The surface this binder covers on its target, an acylphosphatase from the PVC group of bacteria, is built around a helix, with a glycine-rich loop at one end and residues from nearby strands alongside. It offers exposed aromatic rings, open backbone and positively charged arginines. The binder is a nanobody, numbered here sequentially along its chain. Every structure and binding effect described is computed, and none has been measured.

The target sequence: MKGHSKQHIRCIFHGRVQGVGFRYTTLHVAGRYDVAGHVRNMPDGTVELVAEGAPGEIEKFIAEVEKRMERYISHKTVERSNQIAGLEGFDIAF

The starting nanobody: QVQLQESGGGLVQPGGSLRLSCAASGSTLSNYDVGWYRQAPGKQRELVAAIGSLGITVYADSVKGRFTISRDNAKNTVYLQMNSLKPEDTAVYYCTADSNTEGRRYWGQGTQVTVSS

Structure prediction before any mutation:
Amino acid sequence: MKGHSKQHIRCIFHGRVQGVGFRYTTLHVAGRYDVAGHVRNMPDGTVELVAEGAPGEIEKFIAEVEKRMERYISHKTVERSNQIAGLEGFDIAF
Amino acid sequence: QVQLQESGGGLVQPGGSLRLSCAASGSTLSNYDVGWYRQAPGKQRELVAAIGSLGITVYADSVKGRFTISRDNAKNTVYLQMNSLKPEDTAVYYCTADSNTEGRRYWGQGTQVTVSS
């Protein structure tokens, strides 16, 4: 029942990441992969990205987001977990 | 608080063009990320195009090369130029404005685009 083939990831992106199309870029990229979750601007100026899916899908998804937004990202922090929340769909959250 | 009004929809033949406008009142759009979504009957709403407050654009694969989003901050308006229209582009088109400072999204009421021979 709990997804031994699924992973839950939470990334916090730092840098000039708000107001530069980060969330819409992430939403577009998410449509190319089998991932669920959200992307959200945080009050501290960072961007939170939460994703669930197969580890390979998540890795490809995050890599593509980073490639497209590399000029705006200074660094990210990443938390990975096998504790699956059961997220469905991918969208911008507020 | 911002209010959004879409216009420019209509009936057009395949291969034709339309320009949608999203005019804002109550606040300036210069601080907003603006998106165009569309929803066809029986389908989920999908992102079509978006333009960030700093001018970076994003397009769905199905419309890239045919649609162009642009922003005119002096007119407080965002445009979606739609060329080479296809029947599958038929939908209600909605604009959105995402406020970074308020942490919320505003929606317009939508404008119908129908592409039919």
């Amino acid at each position: 029942m709990k997804g031994h083939s699924k992973q839950h990831i939470r990334c916090i992106f730092h840098g000039r990441v708000q107001g530069v199309g980060f969330r819409y870029t992430t939403l577009h990229v998410a449509g190319r992969y089998d991932v669920a979750g959200h992307v959200r601007n945080m009050p501290d100026g960072t961007v939170e990205l939460v994703a669930e899916g197969a580890p390979g899908e998540i890795e490809k998804f995050i890599a593509e987001v980073e490639k497209r937004m590399e000029r705006y990202i200074s660094h990210k922090t990443v938390e990975r977990s096998n504790q699956i929340a059961g997220l469905e769909g991918f969208d911008i959250a507020f | 608080q911002v209010q959004l009004q879409e216009s420019g929809g209509g009936l057009v033949q395949p291969g034709g063009s339309l320009r949608l406008s999203c005019a804002a009142s109550g606040s300036t759009l210069s601080n907003y990320d603006v998106g165009w979504y569309r929803q066809a009957p029986g389908k989920q709403r999908e992102l079509v195009a978006a333009i960030g407050s700093l001018g970076i654009t994003v397009y769905a694969d199905s419309v890239k090369g045919r649609f162009t989003i642009s922003r005119d901050n002096a007119k407080n308006t965002v445009y979606l130029q739609m060329n080479s229209l296809k029947p599958e582009d038929t939908a209600v088109y909605y604009c959105t404005a995402d406020s970074n400072t308020e942490g919320r999204r505003y929606w317009g009421q939508g404008t119908q685009v129908t592409v039919s021979s």

At the outset, the target's helical Tyr24 is ringed by binder residues. Asp33, Tyr37, Leu47, Ala50 and Val58 rest against it, while Thr96, Asp98 and Arg105 of CDR3 hydrogen bond to it. The binder's Asp33 and Asp61 form salt bridges with target Arg23 and Arg32, and CDR2 lies along the target loop at Gly19. Each variant is compared with the parent sequence, meaning the best design so far, and mutations are always in the binder.

The combination G35T, V58L and D98L is predicted to reduce affinity sharply. No reliable complex emerges. In the parent, Gly35 grazes target Tyr24, Val58 sits against Tyr24, Thr25 and His28, and Asp98 hydrogen bonds to Tyr24. Added bulk may crowd that ring, but the three effects cannot be separated.

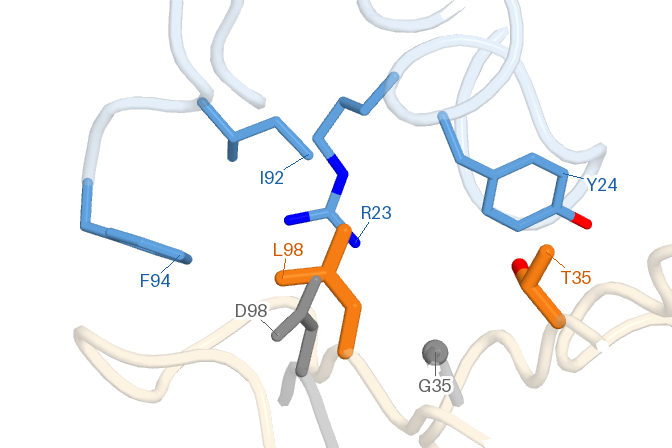
D98L and G35T near target Arg23, Tyr24, Ile92 and Phe94, with old side chains gray, new ones orange and target residues blue. Each close-up shows one of several predicted models, with close polar atoms joined by dashes; a bond that most other predictions lack is treated as absent in the text.

In terms of predicted binding, S53R with R105Y is a large step backward. Ser53 normally hydrogen bonds to the target's Gly19 backbone, and Arg105 reaches Tyr24 and Phe94. The variant has no dependable pose to show what replaces these contacts.

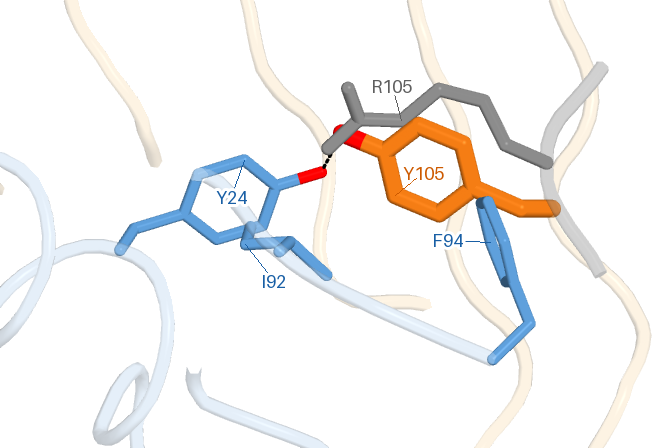
R105Y beside target Tyr24, Ile92 and Phe94.

The computed verdict on V34Y, L54R and R105A is a setback. Arg54 keeps the backbone bond to target Gly19 and adds one to Gln18, but brings its positive charge near target Arg16. Ala105 still touches Phe94 but cannot hydrogen bond to Tyr24, and Tyr34 finds no lasting contact. Charge repulsion and lost hydrogen bonding are both plausible costs.

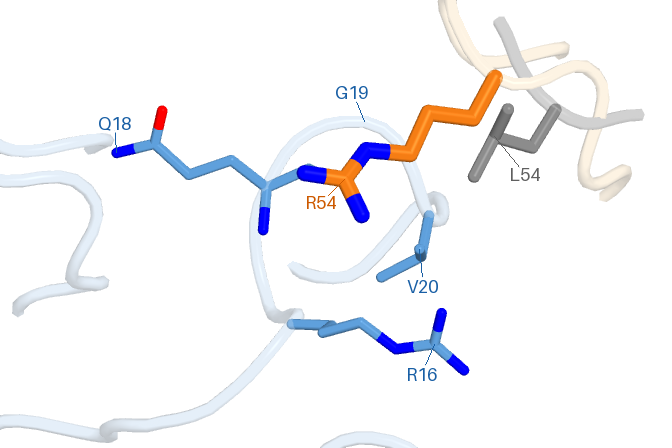
L54R near target Arg16, Gln18, Gly19 and Val20.

Swapping in V58G, Y59G and D98Y is expected to leave a much weaker binder. Its placement becomes uncertain. The glycines remove Val58's packing on the target helix and may loosen the backbone where Tyr59 bonds to target His28, while Tyr98 needs far more room than the aspartate beside Tyr24.

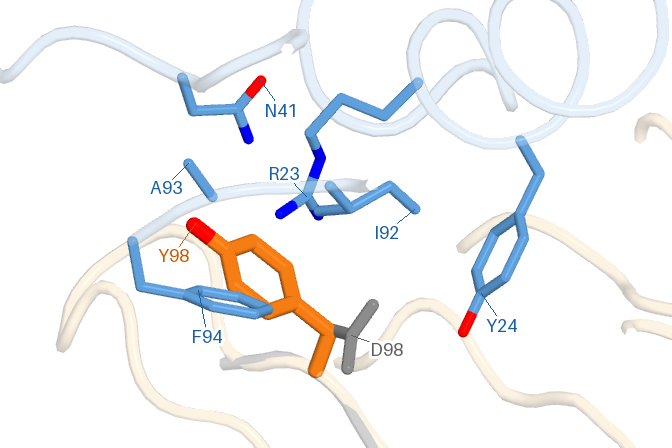
D98Y, laid onto the parent's pose, near target Arg23, Tyr24 and Phe94.

Together, D33L, I56S and T96S are predicted to cut affinity severely. No convincing complex forms. Leucine cannot reproduce Asp33's salt bridge with target Arg23, serine offers less surface than Ile56 did to Val20 and Tyr72, and Thr96, a partner of Tyr24, loses a methyl group. Any of these could matter.

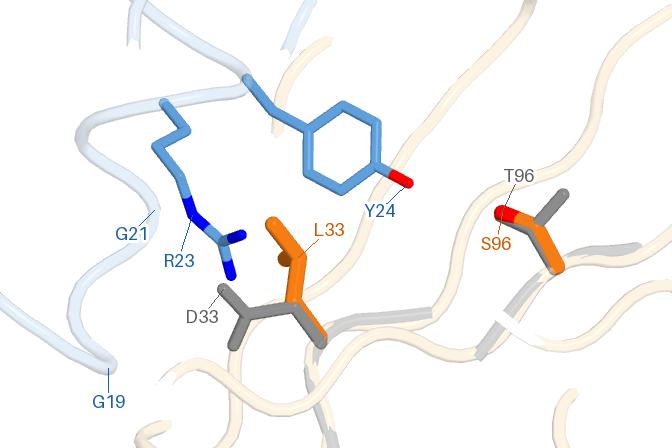
D33L and T96S, overlaid on the parent's pose, near target Arg23 and Tyr24.

For modelled binding, A50L, S53V and I56M are a step down. Leu50 meets target Tyr24 as alanine did, but Val53 cannot make serine's hydrogen bond to Gly19, and Met56 keeps Val20 while losing Tyr72. Binder Asp61 also loses its salt bridge with Arg32, so the extra hydrophobic bulk seems to buy little.

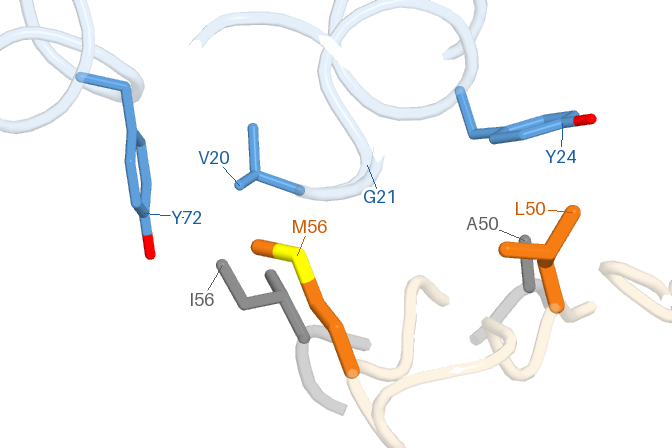
I56M and A50L among target Val20, Gly21, Tyr24 and Tyr72.

For G35D with S53I, the prediction is a major setback. The model cannot settle on a pose. Aspartate puts a charge where glycine only brushed target Tyr24, possibly in a tight space, and isoleucine lacks the hydroxyl Ser53 offers to Gly19.

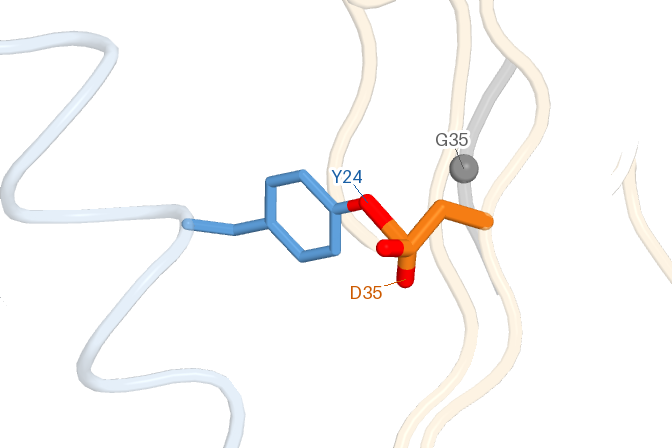
G35D next to target Tyr24.

Introducing V34Y and R105A, this time with Leu54 intact, should leave a weaker binder by prediction. Again Tyr34 has no steady partner, and Ala105 retains target Phe94 without the Tyr24 bond. Binder Val58 and Tyr59 also lose touch with His28. The earlier decline therefore need not have come from L54R, though this pair remains entangled.

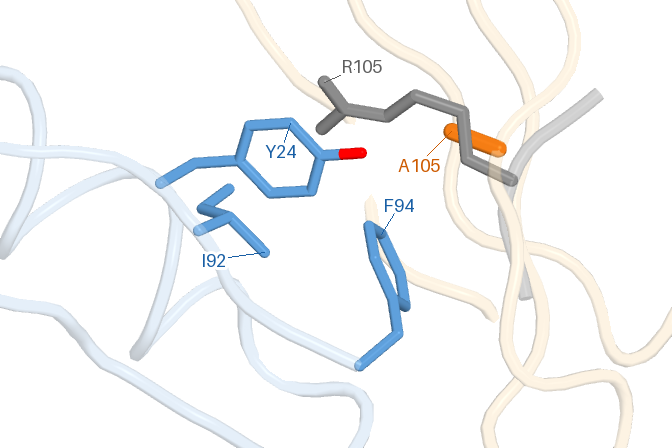
R105A beside target Tyr24, Ile92 and Phe94.

The trio V58L, D98E and R105K is predicted to lower affinity greatly. Each mutation looks conservative, yet no trustworthy pose results. All three original residues contact target Tyr24, which suggests that shape matters around this ring even when charge and hydrophobic character are preserved.

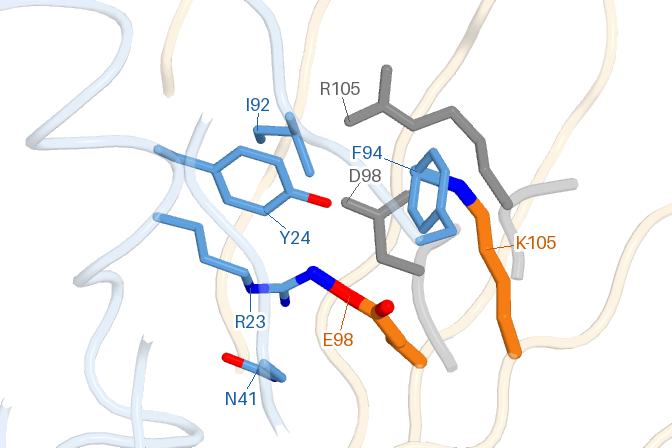
D98E and R105K near target Arg23, Tyr24 and Phe94.

In computed binding, D33E, S53G and R105Y fall far behind the parent sequence. The binder's position is unresolved. Glutamate keeps Asp33's charge but may overshoot target Arg23, while the other mutations replace side chains that hydrogen bond to Gly19 and Tyr24.

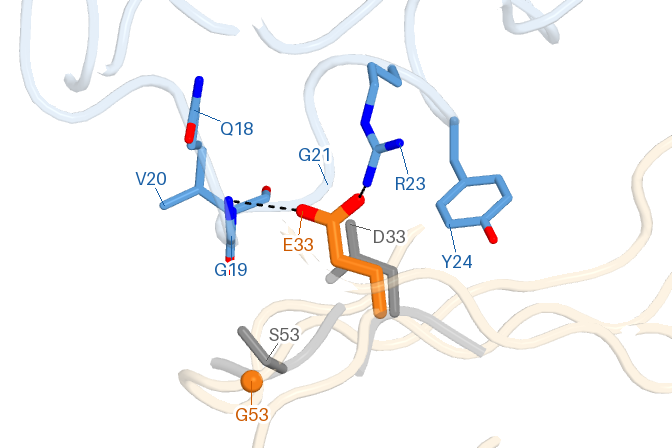
D33E and S53G near target Gly19, Arg23 and Tyr24.

S53R with D98E comes out as a neutral change in predicted binding. Glu98 preserves the hydrogen bond to target Tyr24 and the contact with Phe94, and also leans on Tyr24. Arg53 gives up the Gly19 bond without finding another partner. Both mutations can thus be tolerated, which shifts suspicion toward their companions in earlier variants.

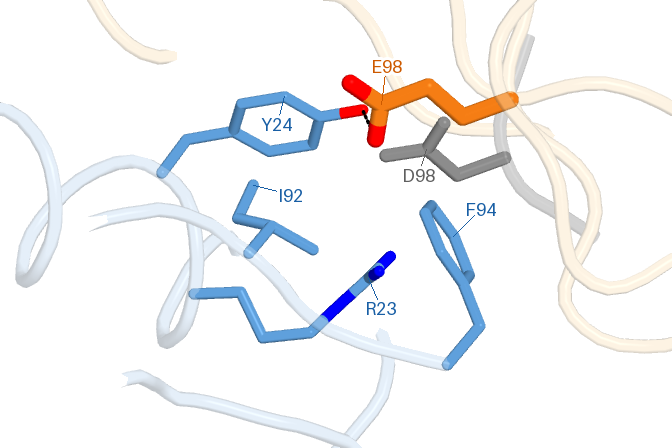
D98E beside target Arg23, Tyr24, Ile92 and Phe94.

Swapping in G103L and R105S is expected to make a much stronger binder. Leu103 packs against target Phe94, which glycine hardly reached, while Ser105 drops the Tyr24 hydrogen bond and only skims Phe94. The new hydrophobic contact may help, as may removing a long, charged side chain from this aromatic patch, although R105A brought no gain alongside V34Y. This variant becomes the parent sequence.

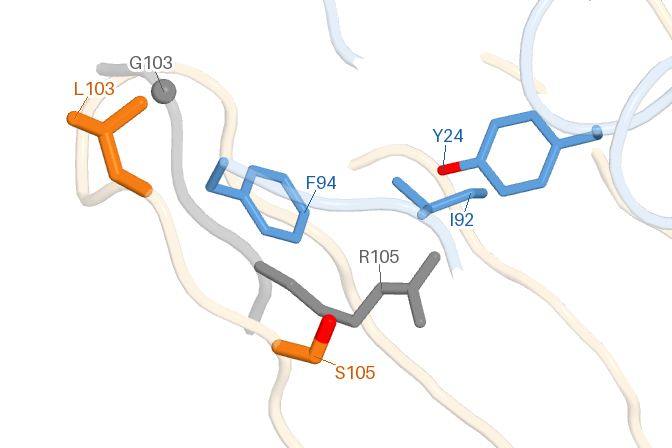
R105S and G103L near target Tyr24, Ile92 and Phe94.

Against that parent, G52S, N100D and L103G are predicted to enhance affinity. Asp100 turns asparagine's hydrogen bond with target Arg23 into a salt bridge and also engages Asn41, a plausible benefit of placing an acid beside an arginine. Ser52 just reaches Gly19. Restoring Gly103 surrenders the packing on Phe94, so leucine is evidently dispensable in this setting. All three mutations carry forward.

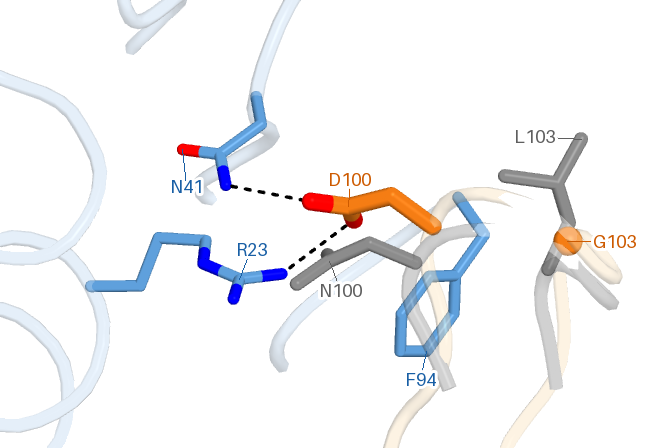
N100D and L103G near target Arg23, Asn41 and Phe94.

In predicted binding, S52E, V58H and S99Y are a long step backward. No credible pose remains. The parent's serines lightly touch target Gly19 and Phe94, and Val58 rests on Gly21 and Tyr24. Every replacement is larger, so crowding is a reasonable guess.

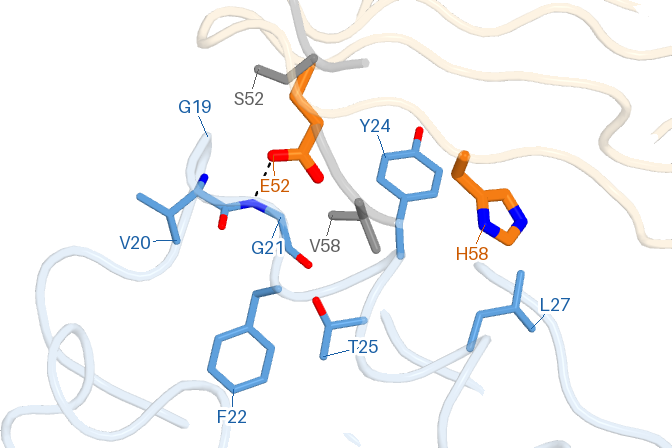
S52E and V58H along target Gly19, Val20, Gly21 and Tyr24.

The modelled result for I56N, D98L and R104K is an improvement. Leu98 trades aspartate's hydrogen bond for broad packing against target Arg23, Tyr24, Ile92 and Phe94, a largely nonpolar patch that should suit it. Asn56 keeps isoleucine's contact with Val20 and adds a hydrogen bond to Tyr72, while Lys104, like arginine, merely brushes Phe94. The credit cannot be divided, but D98L's earlier showing now looks attributable to its companions or the different background. This is the new parent sequence.

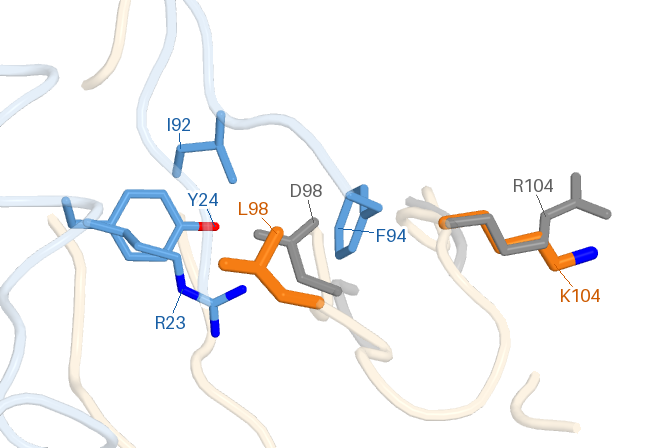
D98L and R104K near target Arg23, Tyr24, Ile92 and Phe94.

Substituting S52K and L98I is expected to leave a far weaker binder. The complex cannot be placed reliably. In the parent, Ser52 now hydrogen bonds to the target's Gly19 backbone and nestles against Val20, where lysine may be too long. Isoleucine branches closer to the backbone than leucine and may fit the patch beside Tyr24 less well.

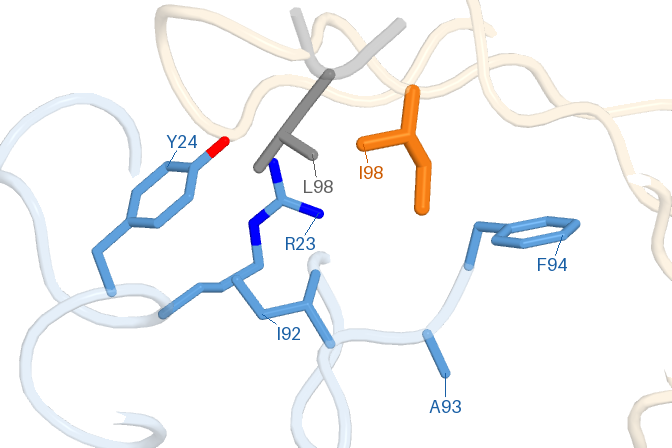
L98I among target Arg23, Tyr24, Ile92 and Phe94.

V58D with G103L is predicted to reduce affinity. Asp58 gains a hydrogen bond to target His28 and a salt bridge with Arg68, but abandons valine's packing on Tyr24 and Thr25. Leu103 regains Phe94. Since that leucine previously appeared in a favorable variant, the likelier cost is trading nonpolar contact on the helix for a charged group.

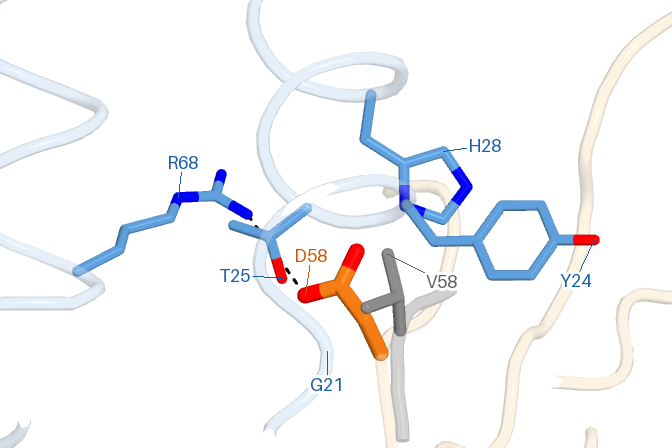
V58D near target Tyr24, Thr25, His28 and Arg68.

As modelled, D33Y, S52Q and L98N are a steep drop in binding. No well-defined pose appears. The mutations remove the acid paired with target Arg23, enlarge the serine against Gly19 and put a polar amide where Leu98 covers Ile92 and Phe94, so several causes are possible.

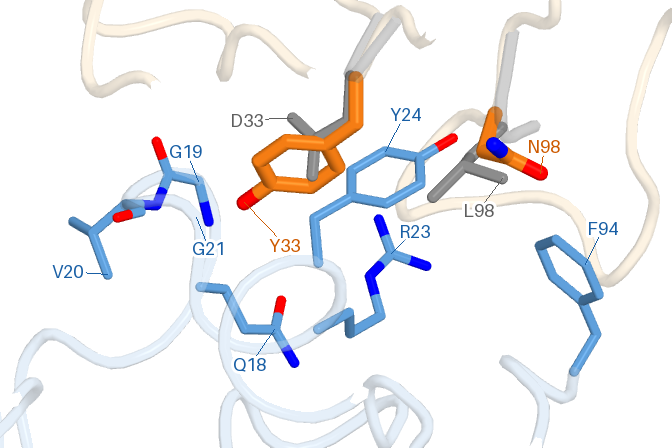
L98N and D33Y, superimposed on the parent's pose, near target Arg23, Tyr24 and Phe94.

The forecast for S52D, N56T and D100S is a serious setback. The binding arrangement is again uncertain. Aspartate at 52 may repel backbone carbonyls near target Gly19, threonine may fall short of Asn56's bond to Tyr72, and serine at 100 cannot form a salt bridge with Arg23.

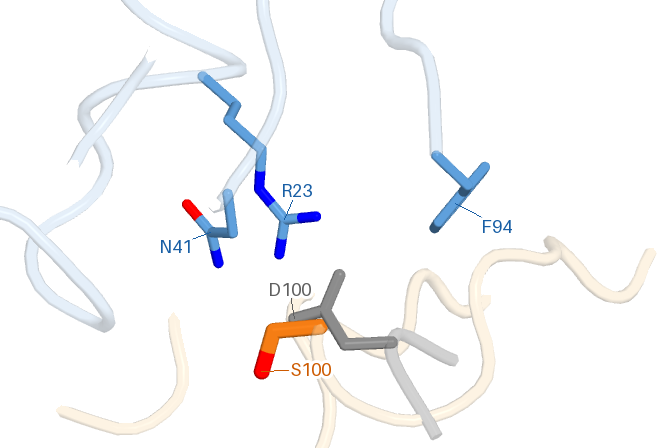
D100S, laid onto the parent's pose, near target Arg23, Asn41 and Phe94.

The best design overall carries G52S, I56N, D98L, N100D, R104K and R105S. It is predicted to bind far better than the starting nanobody, with a confidently modelled interface.

Its sequence: QVQLQESGGGLVQPGGSLRLSCAASGSTLSNYDVGWYRQAPGKQRELVAAISSLGNTVYADSVKGRFTISRDNAKNTVYLQMNSLKPEDTAVYYCTALSDTEGKSYWGQGTQVTVSS

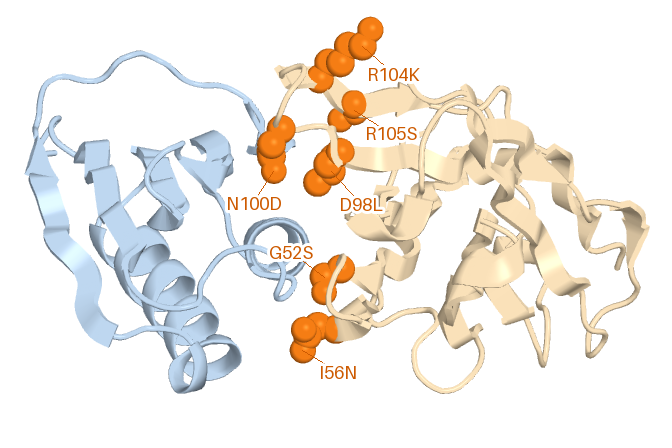
The whole final complex, with the target pale blue, the binder pale orange and side chains that differ from the start as orange spheres.

What the predictions favor against this target is a close, mostly nonpolar fit around its Tyr24. The binder's Tyr37, Leu47, Ala50 and Val58 provide that fit, Thr96 adds a hydrogen bond, and Leu98 extends the packing to target Ile92 and Phe94. Acidic side chains meet the target's arginines, with Asp33 and Asp100 on Arg23 and Asp61 on Arg32. Along the target loop, the favored arrangement is a small Ser52 and the Leu54 backbone bonding to Gly19, with Asn56 lying on Val20 and bonding to Tyr72. Serine suffices at binder position 105.

The predictions argue against replacing the binder's Asp33, Gly35 or Val58, putting anything larger than serine at 52, or placing tyrosine at 34 or 105. Every such variant is computed to bind worse, but each also carries other mutations, so these are cautions drawn from combinations and not isolated effects.